Substitutions in a minibinder against an archaeal gamma carbonic anhydrase family protein

The target was a gamma carbonic anhydrase family protein from Archaea.

Target sequence: MIIKSPFDGTTPKIHPTAFIAPDVVIIGDVEIGAYTNIWYGAKLRGDWGKIVIGENTSIQENVVLHTVPRLVCKIGSNVRLAHLSMCHGPCNVGDSSLVGINATILQNAKLGKGCVLGAGSVLRDETEDYCLYAGVPATKRKNYPKRSMRGNFSNLYVENGQKFKKAGHSQEIPEEYLIIEE

Starting binder sequence: GLEPGSEEAKEMNAKLFRLRMAVVEFVDDIMTGPVVEKMSDEEIEAVIDTAFAIIDKARAIEDALS

Here is the predicted structure of the unmutated complex.
């Protein structure tokens, strides 16, 4: 279900290459970049605030994105939000980061670039780049080798999403919500 | 040998893709769980290098069978 906001009339803006599973819910001011893949049960609520998602990002099963009025939940490119994770904006997840299964990014938190947030963790603060954070509340556990970004494997999820899209398992994106390229 | 594009080759390719994804899930379990905190940079890099070796070899077989 991909709809405009009943509160302010804002509409999604979705790149045509995105894979969006049939039961995904997208409401209002939600931007989705190229080759981003959104898996079954995910809910993206931009009904009174903005959600921005970059390219090649994987929003896995039952992920919830929401934000407070007029503020932004920003998810970068080449990010993986693993199954059951939650981002409640205003917040930021930097490029190439991995948010572990069932982890939470709370209001005003920022996960830096190339980071890993441990499974089940709750982030309330701003992190450094290229670090492992874990726990409730999440704290820095170690520096993370910059080469660990290649261990993100976002490209395999792009590949899988495109296989599902070719097989006919992507929701139709209303034409008025497609990103028009010049 | 399996004939590229045959039904048998397609079945093998599906299994090889599942193998590549299983390797990713294994790496995720290590990197998002508690054990990575005790690993050296060399051990982390070795796990990721091993994952790429498996993924790349599986991909090469998939390409040959396509």
């Amino acid at each position: 279900m991909i709809i405009k906001s009943p509160f302010d009339g804002t509409t999604p803006k979705i790149h045509p290459t995105a894979f969006i599973a049939p039961d995904v819910v997208i409401i209002g001011d939600v931007e989705i970049g190229a080759y981003t893949n959104i898996w079954y049960g995910a809910k993206l609520r931009g009904d009174w605030g903005k959600i921005v998602i970059g390219e090649n990002t994987s929003i896995q099963e039952n992920v919830v994105l929401h934000t407070v009025p007029r503020l932004v939940c920003k998810i970068g490119s080449n990010v993986r939000l693993a199954h059951l994770s939650m981002c409640h904006g205003p917040c930021n997840v930097g490029d190439s980061s991995l948010v572990g299964i069932n982890a939470t990014i709370l209001q005003n938190a920022k996960l830096g670039k190339g980071c890993v947030l441990g499974a089940g963790s709750v982030l309330r603060d701003e992190t450094e780049d290229y670090c492992l954070y874990a726990g409730v509340p999440a704290t820095k556990r170690k520096n993370y080798p910059k080469r660990s970004m290649r261990g993100n494997f976002s490209n395999l999820y792009v590949e899988n999403g495109q296989k599902f899209k070719k097989a006919g398992h992507s929701q139709e994106i209303p034409e008025e919500y497609l990103i028009i390229e010049e | 040998g399996l004939e590229p594009g045959s039904e048998e080759a397609k079945e093998m390719n599906a299994k090889l893709f599942r193998l590549r994804m299983a390797v990713v899930e294994f790496v995720d379990d290590i990197m998002t769980g508690p054990v990575v905190e005790k690993m050296s940079d060399e051990e982390i890099e070795a796990v990721i290098d091993t994952a790429f070796a498996i993924i790349d070899k599986a991909r090469a077989i998939e390409d040959a069978l396509s």

All structures and binding outcomes described here were predicted from a computer model's scoring of the interface, and none was measured.

In the first trial, Arg20Lys/Glu25His/Asp28Phe lowered predicted affinity relative to the starting binder, which remained the template. On the binder's first helix, Lys20 preserved the salt bridge to target Glu159, and His25 only grazed target Tyr157. Phe28 lay against target Arg80, Ala82, Leu98, Gly100 and Ile101 but could not replace the aspartate's salt bridge to Arg80. The added nonpolar contact may have been poor compensation for that charge pair.

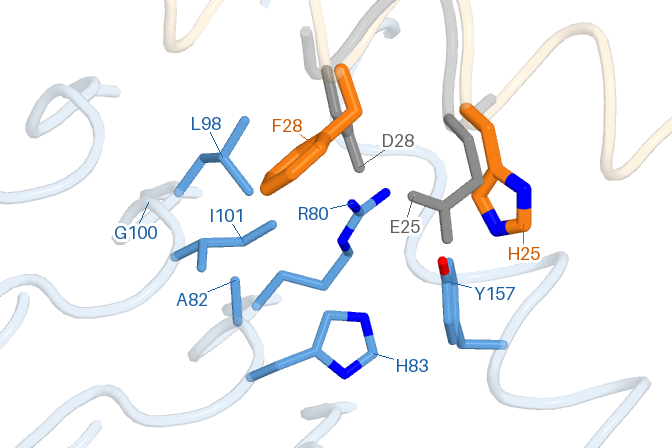
Asp28Phe and Glu25His near target Arg80, Leu98 and Tyr157, with old side chains in gray, new ones in orange and target residues in blue. Throughout, dashed lines are the polar contacts of just the one model drawn; a bond that most other predictions lack is treated as absent in the text.

Ile48Phe/Phe52Ile left predicted affinity essentially unchanged, and the template was kept. In the binder's second helix, Ile48 had rested on target Ser148, Arg150 and Gly151, whereas Phe48 reached Tyr144, Arg150 and Phe153. Ile52 touched target Arg150 and Phe153, as the phenylalanine had. Exchanging these neighboring hydrophobic side chains perhaps covered the surface about equally well.

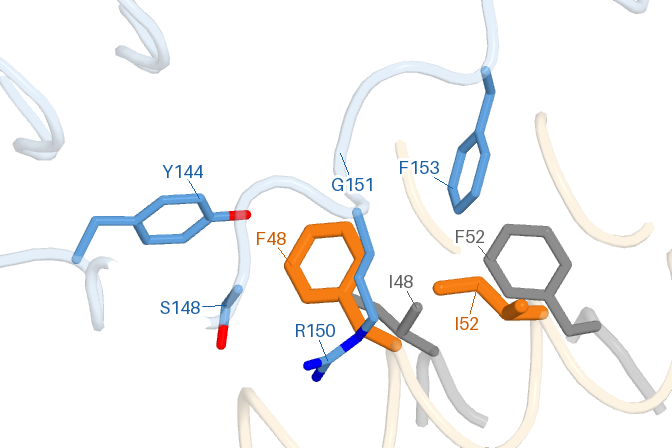
Ile48Phe and Phe52Ile beside target Tyr144, Arg150 and Phe153.

The Arg20Pro/Ile55Leu/Arg59Tyr variant was predicted to bind more weakly and was set aside. Binder Arg20 and Arg59 had each formed a salt bridge with target Glu159, and both were lost. Pro20 made no stable contact, Tyr59 lay on target Leu156, and Leu55 stayed on target Phe153. Proline may also have distorted the first helix, since binder Phe17 and Met21 lost contacts nearby.

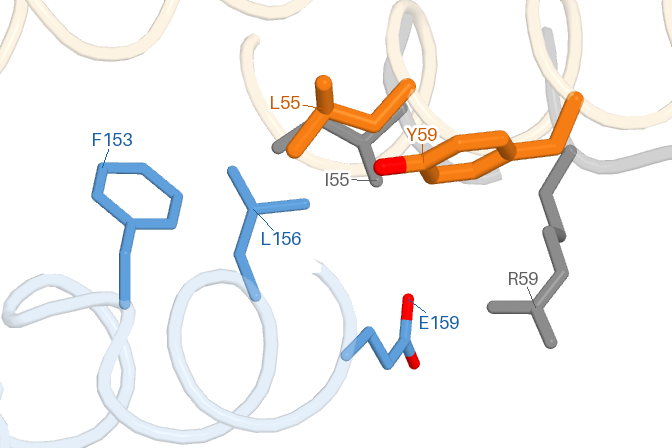
Ile55Leu and Arg59Tyr near target Phe153, Leu156 and Glu159.

With Val24Ala/Phe52Arg, predicted affinity was much higher, and this variant became the template. Binder Ala24 still touched target Phe153, while Arg52 retained the phenylalanine's contacts with target Arg150 and Phe153, despite bringing two positive charges close together. Binder Asp28 gained contact with target Leu98, and Val36 with target Leu132. A smaller residue at 24 may have let the helix settle better, and arginine can pack through its long chain and flat tip, but the two effects were not separated.

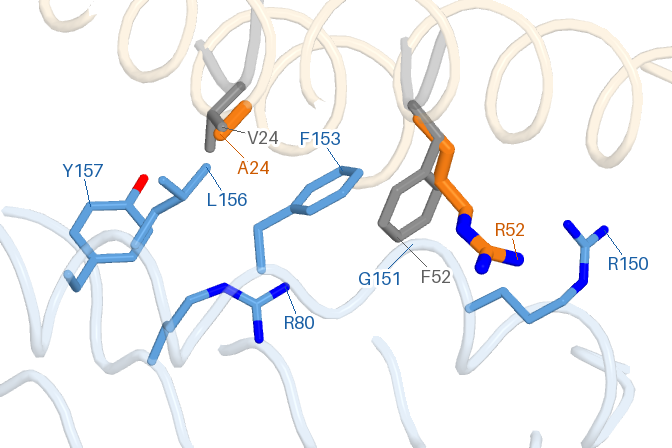
Phe52Arg and Val24Ala around target Arg150, Phe153 and Leu156.

Glu25Val/Asp28Asn/Ile55Met was far inferior to the new template by the score and was discarded. Binder Asn28 made a neutral hydrogen bond to target Arg80 in place of a salt bridge and no longer touched Leu98. Val25 lost a marginal contact with target Tyr157, whereas Met55 retained target Phe153 and Leu156. The missing charge at 28 was a plausible contributor.

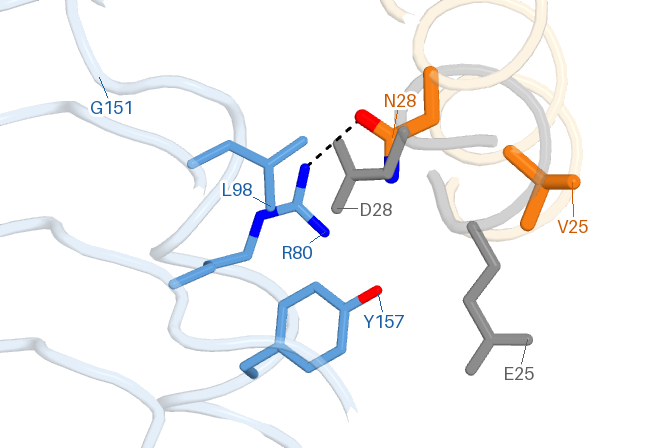
Asp28Asn and Glu25Val near target Arg80, Leu98 and Tyr157.

Phe17Asp/Ile48Leu/Asp49Ser sharply reduced predicted affinity and was not retained. On the first helix, binder Phe17 had spread over target Glu159, Asn160 and Lys163, while Asp17 offered only a salt bridge to Lys163. Leu48 kept target Ser148 and reached Phe153 but left Arg150 and Gly151. Ser49 lost the salt bridge to target Arg150, and binder Arg52 also stopped packing against that arginine, so the damage may have involved both helices.

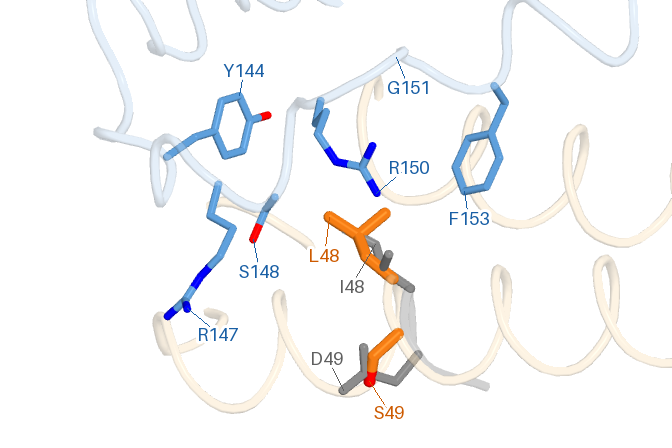
Ile48Leu and Asp49Ser near target Ser148, Arg150 and Phe153.

Weaker binding was predicted for Val36Gly/Asp41Glu/Asp49Glu, and the template stood. In the binder's connecting loop, Gly36 gave up packing on target Leu132 and made a backbone hydrogen bond to Lys142. In the second helix, Glu41 touched target Asn143 instead of pairing with Lys142, and Glu49 lost the salt bridge to target Arg150. Both acids kept their charge, suggesting that the extra methylene group misplaced it.

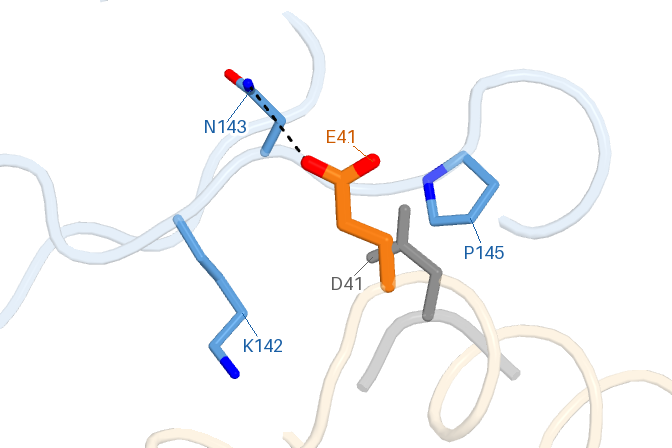
Asp41Glu beside target Lys142, Asn143 and Pro145.

Ile48Val/Lys57Arg was inferior by the score and was also dropped. Binder residue 57 had no lasting target contact as either amino acid. Val48, one carbon smaller than isoleucine, retained only target Ser148, losing Arg150 and Gly151. Binder Ala51 also parted from target Phe153, and Arg52 from target Arg150. Loosened packing around position 48 was therefore the likelier explanation.

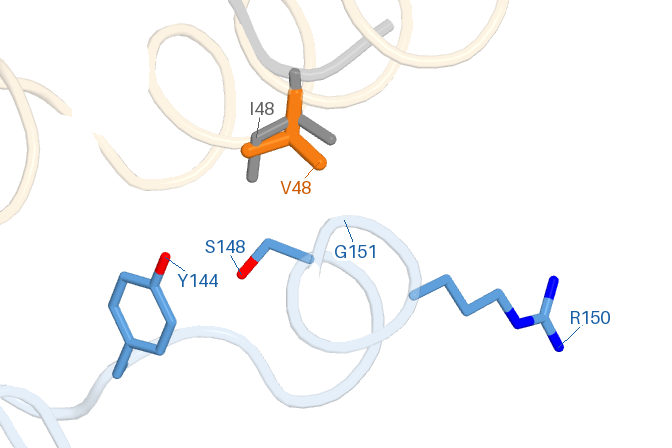
Ile48Val beside target Ser148, Arg150 and Gly151.

The Phe17Asn/Asp28Glu/Glu45Ala variant was predicted to bind much more weakly, leaving the template in place. Binder Asn17 reduced the ring's broad contact to a hydrogen bond with target Lys163. Glu28 kept both the salt bridge to target Arg80 and the contact with Leu98. Ala45, in the second helix, could not pair with target Arg147, and binder Asp49 switched to that arginine from Arg150. The losses at 17 and 45 were the most evident possible causes.

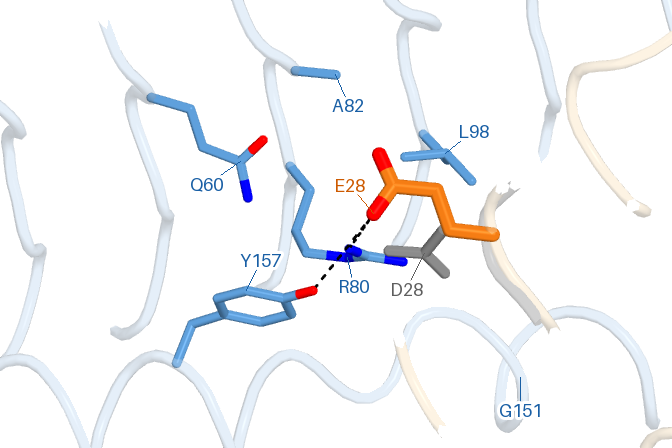
Asp28Glu near target Arg80, Leu98 and Tyr157.

Thr32Ser/Glu45Asp/Arg59Leu raised predicted affinity and was carried forward as the template. Binder Ser32 lost contact with target Gly100 and Gly118 but kept Leu98 and the backbone-to-backbone hydrogen bond with Ala119. Asp45 formed salt bridges with both target Arg147 and Arg150, where glutamate had paired only with Arg147. Neither Leu59 nor the arginine in the preceding template held a consistent target contact. Binder Ala24 and Glu25 gained packing on target Leu156 and Tyr157, respectively, although Asp41 lost its bridge to target Lys142. The additional charge pair at 45 could explain the gain, but was not tested alone.

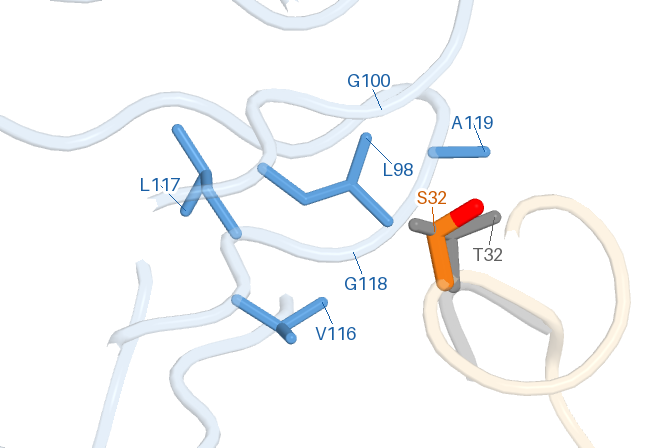
Thr32Ser beside target Leu98, Gly100, Gly118 and Ala119.

Against this template, Ile48Tyr/Glu62Met gave a much lower predicted affinity and was rejected. Binder Met62 removed a like-charge approach to target Glu159 without making a contact of its own. Tyr48 touched target Ser148 and Phe153 but not Arg150 or Gly151, and binder Asp45 lost its bridge to Arg150. Because phenylalanine had been tolerated at 48 alongside Ile52, the difficulty may have involved the hydroxyl or the different neighbors rather than the ring itself.

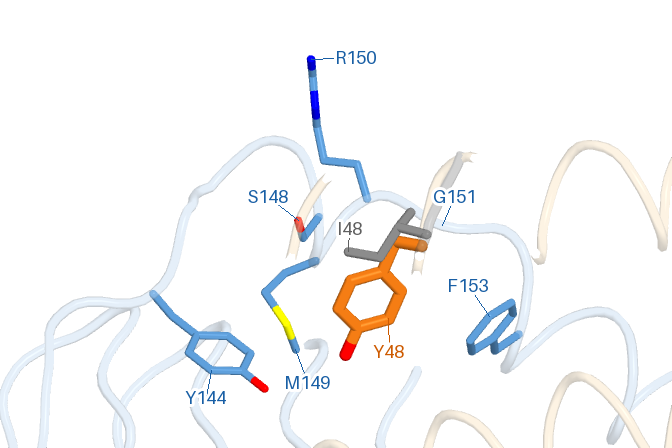
Ile48Tyr near target Ser148, Arg150, Gly151 and Phe153.

Asp29Phe/Ile48Asp scored as greatly inferior, and neither substitution was kept. Binder Asp29 had merely brushed target Ile101, and Phe29 found no stable partner. Asp48 exchanged all of the isoleucine's contacts for one with target Met149 and formed no salt bridge with the nearby arginines, suggesting that this site called for nonpolar packing over charge. Binder Met21, Ala24 and Glu25 also lost contacts.

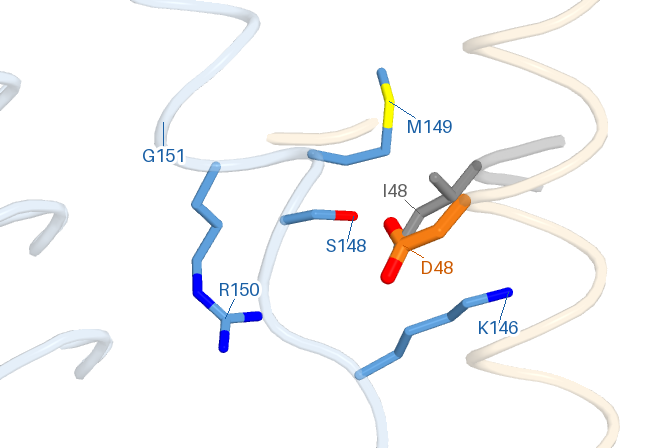
Ile48Asp near target Ser148, Met149, Arg150 and Gly151.

For Asp28Glu/Ser32Thr/Asp45Glu, much weaker binding was predicted, and the template was unchanged. Binder Glu28 still paired with target Arg80 but lacked the hydrogen bond to Tyr157 that Asp28 made in this template. Thr32 touched target Val116 but lost Leu98 and the backbone bond to Ala119, while Glu45 bridged to target Arg147 alone. The binder shifted position, and its Phe17 and Met21 lost contacts. Since Thr32 and Glu45 had been accommodated earlier, the longer acid at 28 or the combination may have driven the shift.

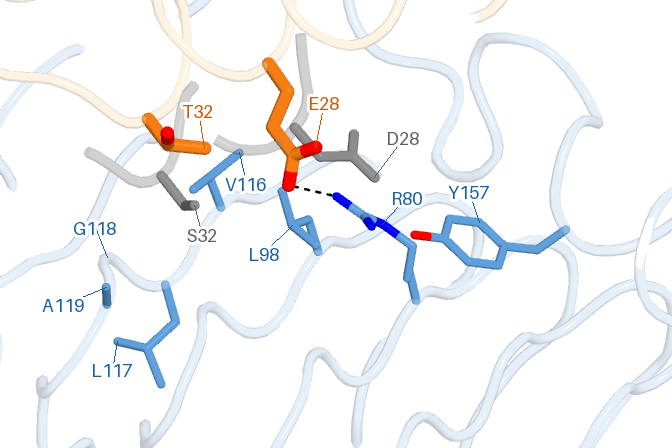
Asp28Glu and Ser32Thr near target Arg80, Leu98, Ala119 and Tyr157.

Predicted affinity fell with Ile48Gln/Arg52Lys, which was not adopted. Binder Gln48 hydrogen-bonded to the backbone of target Ser148 and kept Gly151, but left Arg150. In the template, binder Arg52 both packed on target Arg150 and hydrogen-bonded to its backbone, whereas Lys52 touched only Phe153. Contact with Arg150 thus appeared to matter more than relief from the neighboring like charge.

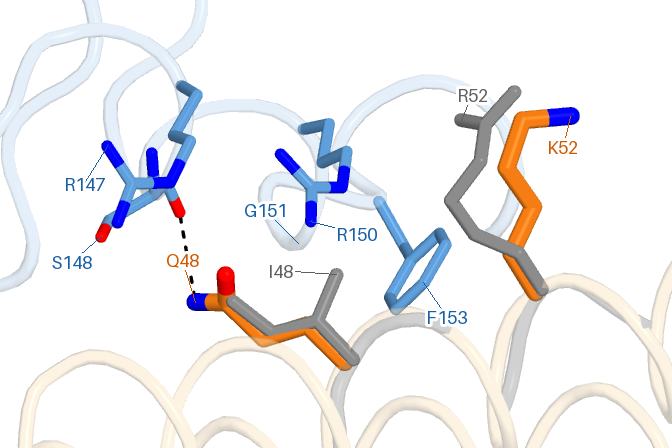
Ile48Gln and Arg52Lys near target Ser148, Arg150 and Phe153.

Phe17Asn/Val36Tyr/Met39Tyr was far inferior by the score and did not replace the template. Binder Phe17 had covered target Glu159, Asn160 and Lys163, while in the loop Val36 had rested on target Leu132 and Met39 had made a backbone hydrogen bond to Lys142. The model could not place this variant reliably, so its contacts offered no explanation.

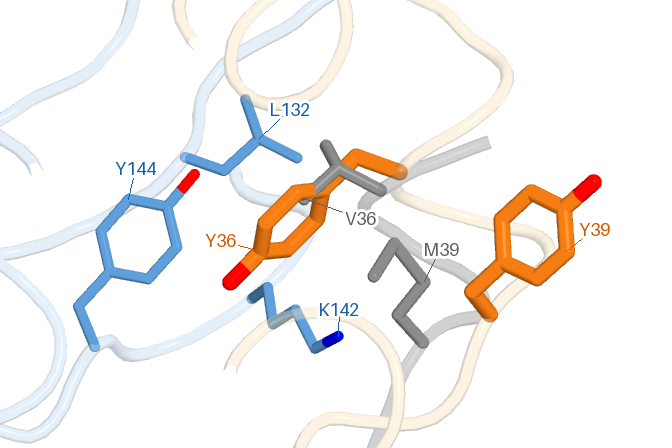
Val36Tyr and Met39Tyr near target Leu132, Lys142 and Tyr144.

The best design overall came from the tenth trial and carried Val24Ala/Thr32Ser/Glu45Asp/Phe52Arg/Arg59Leu. It was predicted to bind much more tightly than the starting binder, with a confidently modelled interface.

Final binder sequence: GLEPGSEEAKEMNAKLFRLRMAVAEFVDDIMSGPVVEKMSDEEIDAVIDTARAIIDKALAIEDALS

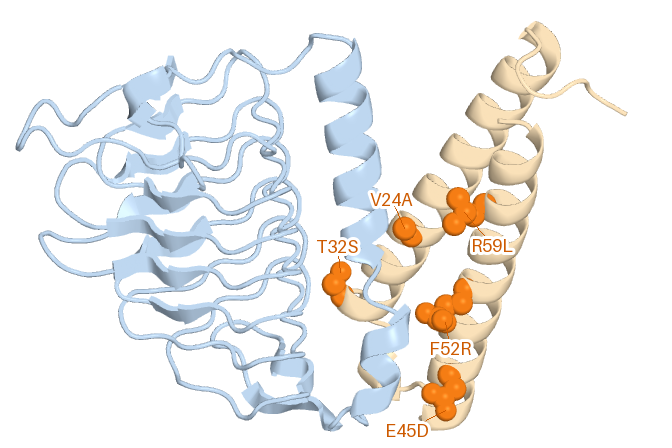
The final complex, with the target in pale blue, the binder in pale orange and side chains that differ from the start as orange spheres.

Taken together, the predictions favored nonpolar packing along the target helix bearing Phe153, Leu156 and Tyr157, supplied by binder Met21, a small Ala24, Val27, Ala51 and Ile55, with an aromatic Phe17 over target Glu159, Asn160 and Lys163. They favored short acids facing the target's arginines: binder Asp28 at Arg80, Asp45 at Arg147 and Arg150, and Asp49 at Arg150. Binder Ile48 and Arg52 provided the preferred packing around target Arg150, and a basic residue at 20 paired with target Glu159. Binder Ser32 and Met39 held the target through backbone hydrogen bonds, while Val36 and Glu37 met target Leu132 and Arg141.

The predictions disfavored variants with a small polar residue at binder position 17, proline at 20, neutral or longer replacements for the aspartates at 28, 45 and 49, lysine at 52, or glycine or tyrosine in the loop. Of the replacements for Ile48, only phenylalanine paired with Ile52 was tolerated. Because every trial combined substitutions, these preferences remained inferences at the level of single residues.